Researcher: How does a small helical binder grip a surface where greasy side chains lie among lysines and arginines? The target is the ribonuclease P protein component from a Patescibacteria bacterium: MLKKANRINTTRELQKVYRGGKTLHTPALVVKFVAKLKTRIGFVISKKVSKQAVTRNRIKRVLREFMRVSIKKIQPGDYMIVVKPGADKYETFLIREQLEKSLKRSGLWQE

The starting design is a 74-residue minibinder: GNNDEAKKIAEIFQAAVEIWAKAGPEIKKAKSKKAKLAIVAKVRAKMKKAAGDKMSDAFVDQHVNDGQSYYFNQ

Here is the predicted structure of the unmutated complex.
Amino acid sequence: MLKKANRINTTRELQKVYRGGKTLHTPALVVKFVAKLKTRIGFVISKKVSKQAVTRNRIKRVLREFMRVSIKKIQPGDYMIVVKPGADKYETFLIREQLEKSLKRSGLWQE
Amino acid sequence: GNNDEAKKIAEIFQAAVEIWAKAGPEIKKAKSKKAKLAIVAKVRAKMKKAAGDKMSDAFVDQHVNDGQSYYFNQ
Repeated sequence: MLKKANRINTTRELQKVYRGGKTLHTPALVVKFVAKLKTRIGFVISKKVSKQAVTRNRIKRVLREFMRVSIKKIQPGDYMIVVKPGADKYETFLIREQLEKSLKRSGLWQE
Repeated sequence: GNNDEAKKIAEIFQAAVEIWAKAGPEIKKAKSKKAKLAIVAKVRAKMKKAAGDKMSDAFVDQHVNDGQSYYFNQ
């Protein structure tokens, strides 16, 4: 579970992430990133990805856990991770792999 | 309150992601750059409508350009 300090929690901060920074696209995800001194991570997954809360929560849990264990390996900053419609057609480990590869290709992985 | 405004902004960005997710397959099928650019114009119009007055035109343009770069090159 992400600590409270690692969560994006103000309107102004959300606007900064959405307004600027780096945008990464994968088949299942869009990631917005803004460099900061501390890492905070937010997730967005709508019912258009799946109407089943169990499915949405499973995807979110896997991505959240991956980001949690990766905190010391990624560039500090705000990450907003949005799951695209159609993501539920992928095995969950493939969605995680997409996230990992996008962070590495974009230079946000520091090890 | 502030939580309600943050929710609205997140919903606008989610809508932008969904607009591109629908447009991506259309861009793949398009036979010419002119046809692809026509699809981008429709995406921009939809994003401006979804953003209303909550987001600037420059913000909309950035997100249109980011998606265009991805979907033209996938």

Modeller: It has to cover nonpolar surface without stranding charges away from water. Every structure and binding outcome here is a computer prediction, not a measurement.

Researcher: Call the best design so far the baseline. Do Gln14→Leu and Tyr70→Leu together make a stronger binder, a weaker one, or neither?

Modeller: A weaker one is predicted. Binder Gln14, on helix 1, lies against target Val44 and Ser46, and Tyr70, on helix 3, against target His25 and Thr26. Leucine lacks both the amide and the ring, so either loss could matter. The mutant has no reliable placement.

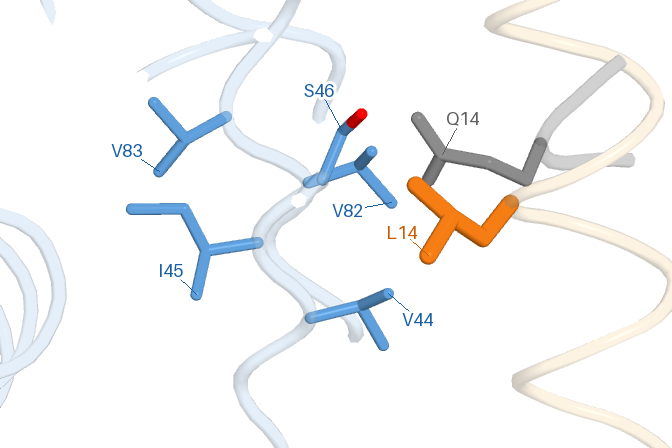
Gln14→Leu near target Val44, Ser46 and Val82, with the old side chain gray, the new one orange and target residues blue. Here and below, any dashes link polar atoms that lie close in one sampled model; some don't hold up in repeat predictions, and the text doesn't count them.

Researcher: Is complex formation favoured or disfavoured by Asn2→Ser with Met47→Phe?

Modeller: Disfavoured, in the prediction. Loop residue Asn2 has a backbone hydrogen bond with target Thr11, while Met47 in helix 2 has no lasting contact. A bulkier ring might disturb the binder's own packing, but the mutant's position is too uncertain to tell.

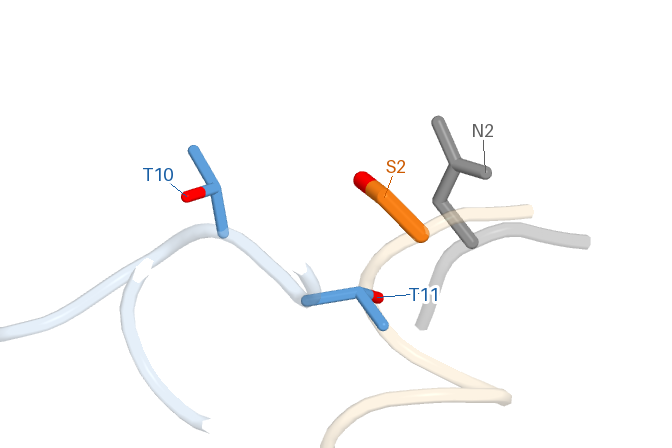
Asn2→Ser, overlaid on the earlier pose, beside target Thr10 and Thr11.

Researcher: Does Ile9→Glu compromise binding?

Modeller: Yes, predicted binding falls sharply. Ile9 on helix 1 nestles against target Gln15 and Tyr18. Glutamate probably puts a charge where water is excluded, and no convincing complex emerges.

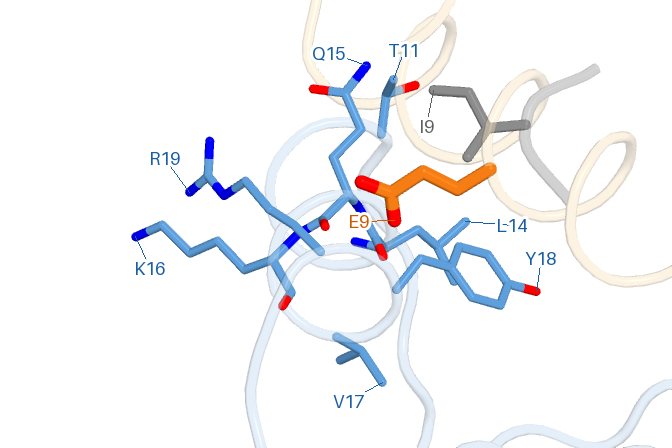
Ile9→Glu, overlaid on the earlier pose, near target Leu14, Gln15 and Tyr18.

Researcher: Would Ala21→Glu with Tyr70→Glu hurt how the binder sticks?

Modeller: Yes, it's predicted to hurt badly, leaving no dependable pose. Ala21 on helix 1 touches target Pro85, and Tyr70 covers target His25 and Thr26. Carboxylates are costly to strip of water, which could spoil either contact.

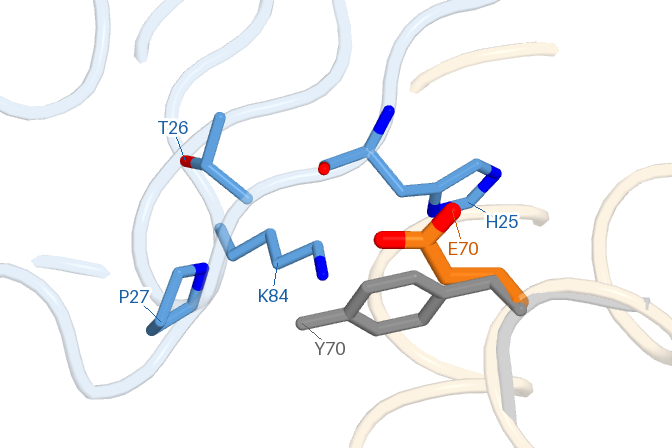
Tyr70→Glu, overlaid on the earlier pose, near target His25 and Thr26.

Researcher: Say we combine His63→Tyr and Tyr70→Leu. Gain, loss, or no real change?

Modeller: A large predicted loss. His63 on helix 3 hydrogen-bonds to the target's Lys32 and Tyr18 backbone. The longer tyrosine may not fit that geometry, but the ring at binder position 70 goes too, and the mutant cannot be placed with confidence.

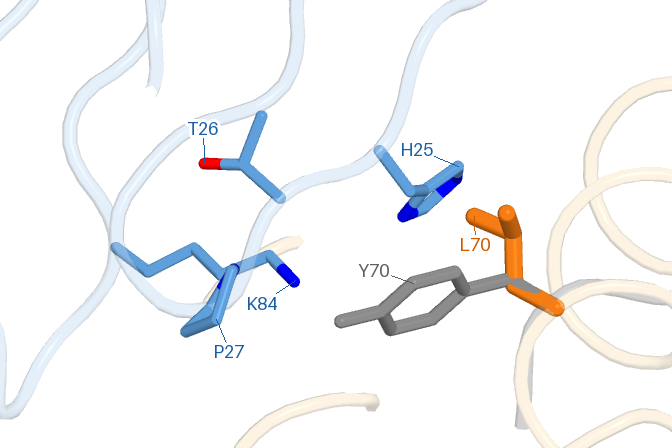
Tyr70→Leu, overlaid on the earlier pose, near target His25 and Thr26.

Researcher: How would you sort Ala6→Trp with Met55→Lys: stronger, weaker, or unchanged?

Modeller: Much stronger, as modelled, and this becomes the baseline. On helix 1, Ala6 touches target Thr11, whereas tryptophan spreads over target strand residues Arg40, Gly42, Asp78, Tyr79 and Met80. On helix 3, Met55 has no steady partner, and lysine grazes target Arg12 and Gln15. The binder shifts, bringing its Ile9 and Ala10 onto target Met80. Burying the broad indole plausibly helps, though neither mutation is seen alone.

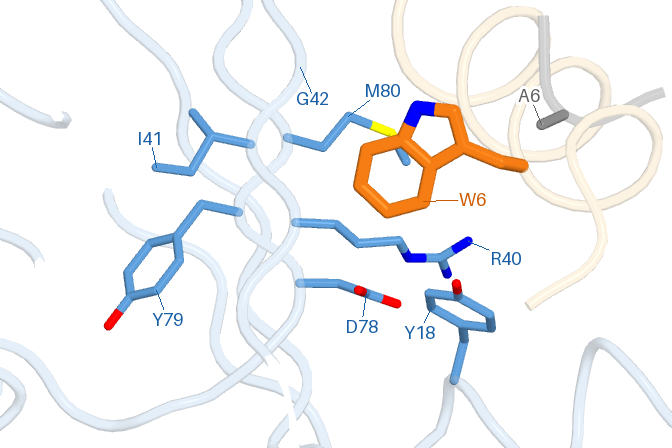
Ala6→Trp, with the old binder overlaid on the new pose, near target Arg40, Gly42, Asp78, Tyr79 and Met80.

Researcher: Do Ala10→Ile and Asp66→Leu favour or disfavour the complex?

Modeller: They are predicted to disfavour it heavily, with no settled arrangement. Ala10 on helix 1 meets target Met80, and Asp66 on helix 3 meets target Thr23. Branched isoleucine may crowd the first spot, while leucine offers a threonine hydroxyl no polar partner.

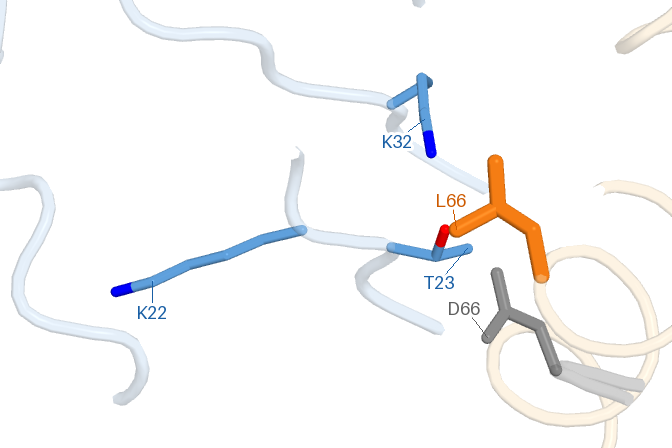
Asp66→Leu, overlaid on the earlier pose, near target Lys22, Thr23 and Lys32.

Researcher: Does Tyr71→His compromise binding relative to the baseline?

Modeller: No, the prediction roughly matches it. Tyr71 on helix 3 only brushes target Lys84 in this pose, so little seems lost when histidine makes no steady contact. Tyrosine stays.

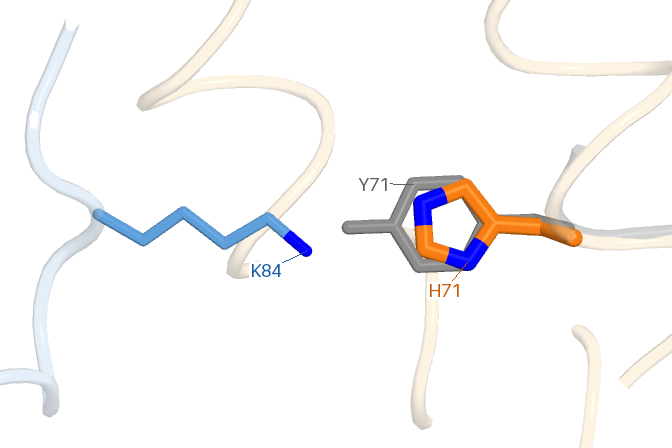
Tyr71→His beside target Lys84.

Researcher: Would Ser56→Gly hurt?

Modeller: No real effect is expected. This helix 3 position trades a glancing touch on target Gln15 for one on Thr11, and binder Ala10 loses contact with target Met80. Serine looks peripheral, and the baseline keeps it.

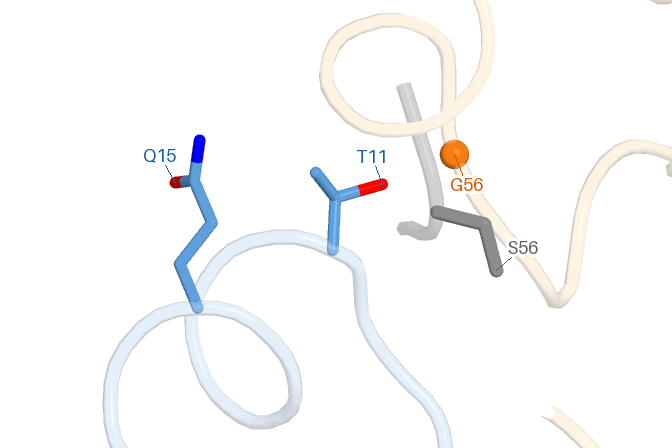
Ser56→Gly near target Thr11 and Gln15.

Researcher: Say we introduce Lys22→Leu. Gain, loss, or neither?

Modeller: No real change is predicted. Lys22 on helix 1 sits near target Lys48, and leucine removes that like-charge pairing without adding a contact. Water may already screen the repulsion. The mutation isn't kept.

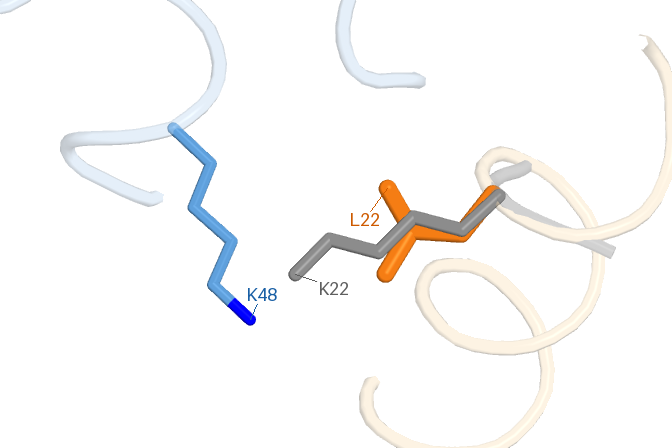
Lys22→Leu near target Lys48.

Researcher: Which bin for Ala16→Glu: stronger, weaker, or no change?

Modeller: Stronger, by the prediction, and it joins the baseline. Ala16 on helix 1 has no steady target contact, but glutamate reaches target Lys32 to form a salt bridge. It probably helps by pairing a charge from a previously unused position, although binder Phe13 loses its contacts with target Val30 and Val82.

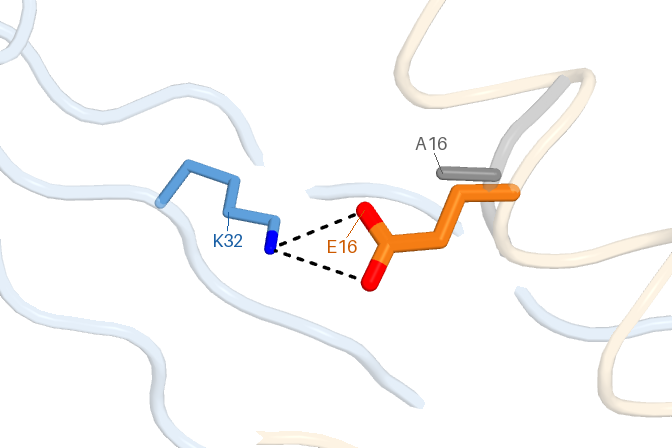
Ala16→Glu beside target Lys32.

Researcher: Is the complex favoured or disfavoured by Glu5→Arg with Ile9→Asn?

Modeller: Strongly disfavoured in the model, with no trustworthy pose. Glu5 on helix 1 lies close to target Glu13, so arginine might relieve repulsion. But Ile9 sits among target Leu14, Tyr18 and Met80, a greasy setting for asparagine. That echoes Ile9→Glu, though arginine may share the blame.

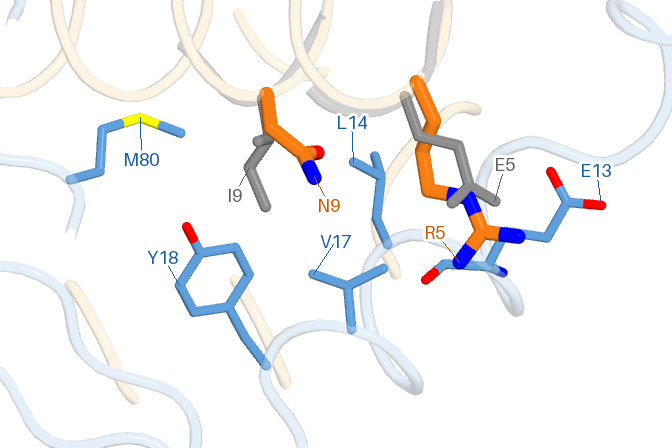
Glu5→Arg and Ile9→Asn, overlaid on the earlier pose, near target Glu13, Leu14, Tyr18 and Met80.

Researcher: Does Asp53→Leu compromise binding?

Modeller: Yes, computed binding weakens. Asp53, in a binder loop, hydrogen-bonds to target Thr11, whereas leucine merely skims target Tyr18. The binder moves, and its Glu18 loses a hydrogen bond to target Ser46. The aspartate may help hold this orientation.

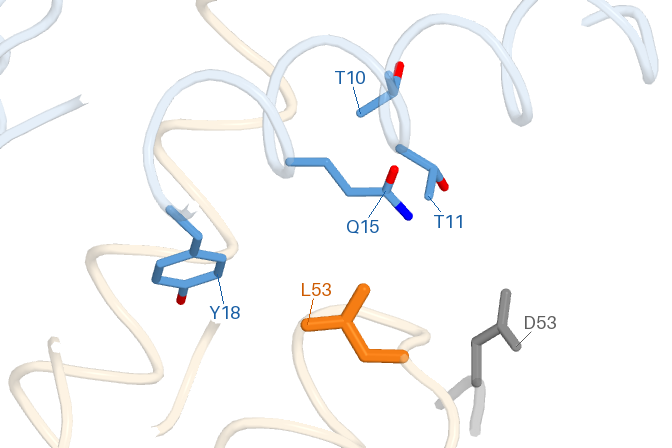
Asp53→Leu near target Thr11, Gln15 and Tyr18.

Researcher: Would Phe59→Gln with His63→Gln hurt the grip?

Modeller: Yes, it's predicted to hurt greatly. On helix 3, Phe59 rests on target Gln15 and Tyr18, and His63 hydrogen-bonds to target Lys32. In the shifted mutant, Gln59 meets target Arg19, and Gln63 hardly reaches that lysine. Flexible amides probably replace the rings' packing poorly.

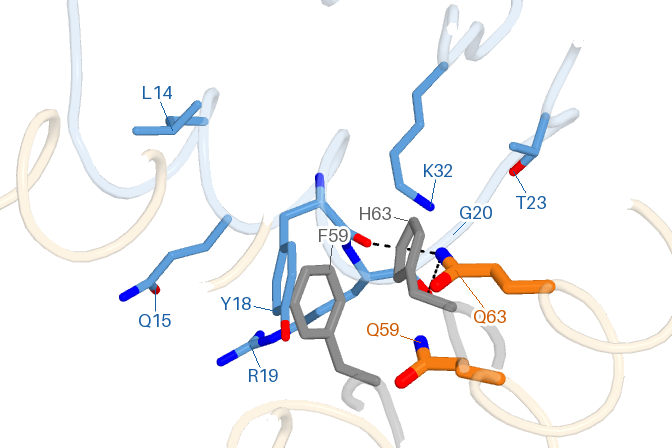
Phe59→Gln and His63→Gln near target Gln15, Tyr18, Arg19 and Lys32.

Researcher: Suppose we put in Asn3→Asp and Phe13→Met. Gain, loss, or no real change?

Modeller: A predicted gain, and both helix 1 mutations enter the baseline. Asn3 has no steady partner, while aspartate forms a salt bridge with target Arg40. Phe13 touches target Tyr18, Lys32 and Met80; as the pose adjusts, methionine leaves the tyrosine and adds target Val30, Val31 and Val82. Its flexible chain may follow the strands better, but I can't separate that from the new charge pair.

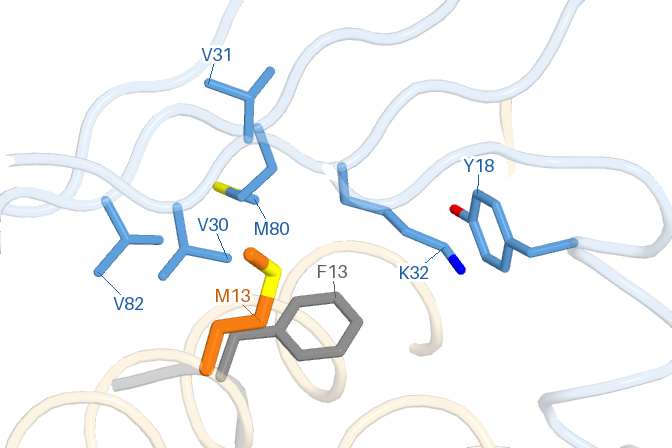
Phe13→Met among target Val30, Val31, Lys32, Met80 and Val82.

Researcher: Where does Tyr70→Thr fall: stronger, weaker, or unchanged?

Modeller: Far weaker in the prediction, without a credible docked position. Short, branched threonine presumably cannot span target His25 and Thr26 as the ring does. Unlike the earlier paired mutations, this isolates Tyr70's importance.

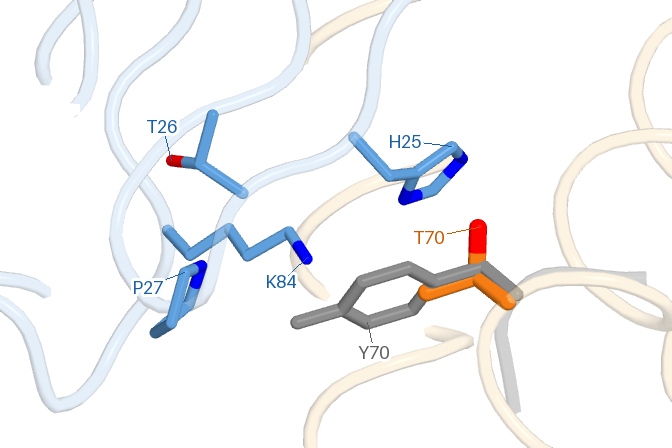
Tyr70→Thr, overlaid on the earlier pose, near target His25 and Thr26.

Researcher: Do Ala10→Lys and Glu18→Ala favour or disfavour complex formation?

Modeller: They sharply disfavour it, as computed, and the pose becomes uncertain. Lysine puts a long, charged chain where Ala10 meets target Met80. Further along helix 1, alanine cannot keep Glu18's salt bridge to target Lys48. Either could be responsible.

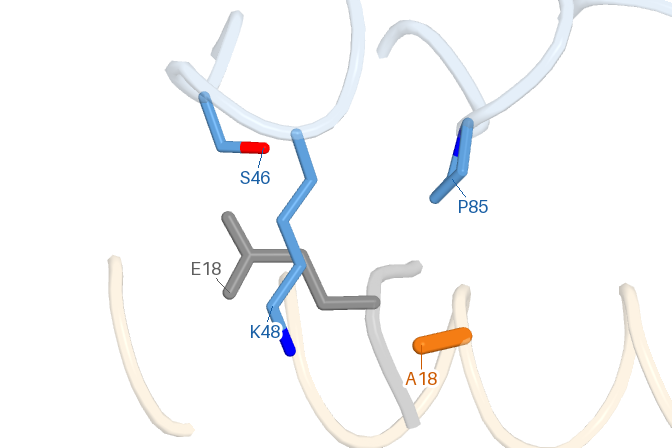
Glu18→Ala near target Ser46, Lys48 and Pro85.

Researcher: Does Phe59→Gln alone compromise binding?

Modeller: Yes, modelled binding drops. In this baseline Phe59 lies against target Leu14 and Lys32, while glutamine goes to target Arg19. The binder shifts, and its Asp3 and Trp6 both lose target Arg40, suggesting that the ring helps position distant contacts.

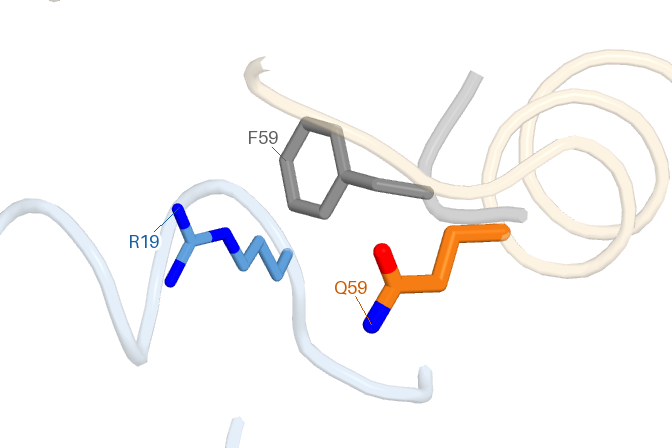
Phe59→Gln, with the old binder overlaid on the new pose, beside target Arg19.

Researcher: Would Gln14→Ala with Glu18→Ala hurt?

Modeller: Yes, a severe loss is predicted. Gln14's packing against target Val44 dwindles to light touches, and position 18 exchanges its salt bridge with target Lys48 for contact with Pro85. The pose moves, separating binder Asp3 from target Arg40. Both mutants lacking Glu18 fare badly, which implicates it without isolating it.

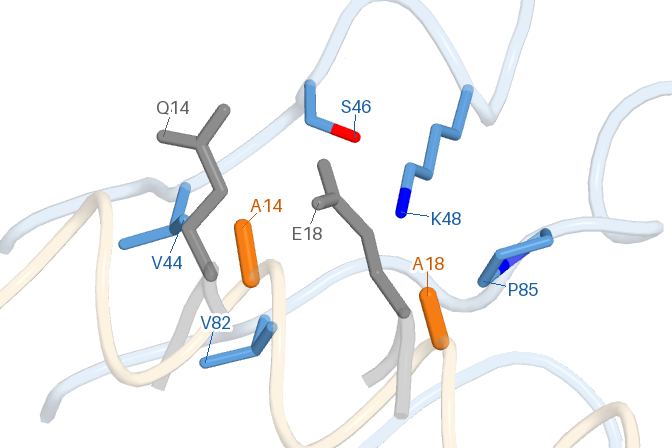
Gln14→Ala and Glu18→Ala near target Val44, Ser46, Lys48 and Pro85.

Researcher: Which design comes out best overall?

Modeller: The one carrying Asn3→Asp, Ala6→Trp, Phe13→Met, Ala16→Glu and Met55→Lys. Its interface is confidently modelled, and it is predicted to bind far better than the start: GNDDEWKKIAEIMQAEVEIWAKAGPEIKKAKSKKAKLAIVAKVRAKMKKAAGDKKSDAFVDQHVNDGQSYYFNQ

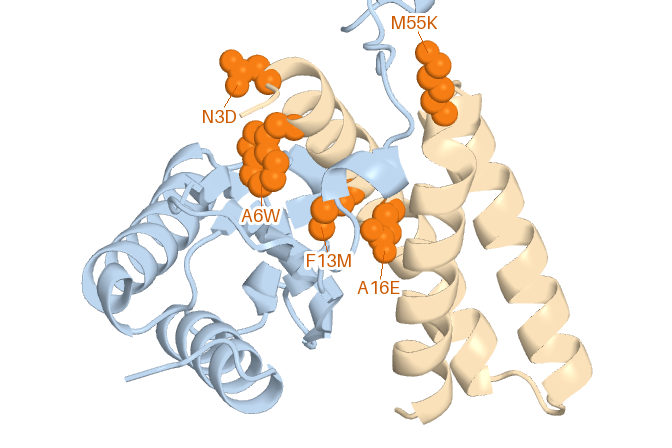
The final complex, with the target pale blue, the binder pale orange and side chains that differ from the start as orange spheres.

Researcher: So what does this target want from a binder?

Modeller: The predictions favour a nonpolar face on helix 1: a broad aromatic at 6 against target Arg40 and Met80, a hydrophobe at 9 against target Tyr18, and a flexible hydrophobe at 13 which, with binder Val17, covers target Val30 and Val82. Small residues seem to suit 10 and 21, and glutamine 14. Much of this rests on paired mutations.

Around that face they favour acids within reach of target bases, with binder Asp3 at Arg40 and binder Glu18 at Lys48. Glu16 helps when introduced, though its salt bridge is not among the final contacts. On helix 3 they favour aromatic rings at 59 and 70, while Lys55 hydrogen-bonds to the target's backbone and Asp66 to target Thr23.

They argue against polar residues at 9, removing those rings, crowding position 10, and trading polar partners such as binder Glu18 or Asp53 for nonpolar side chains.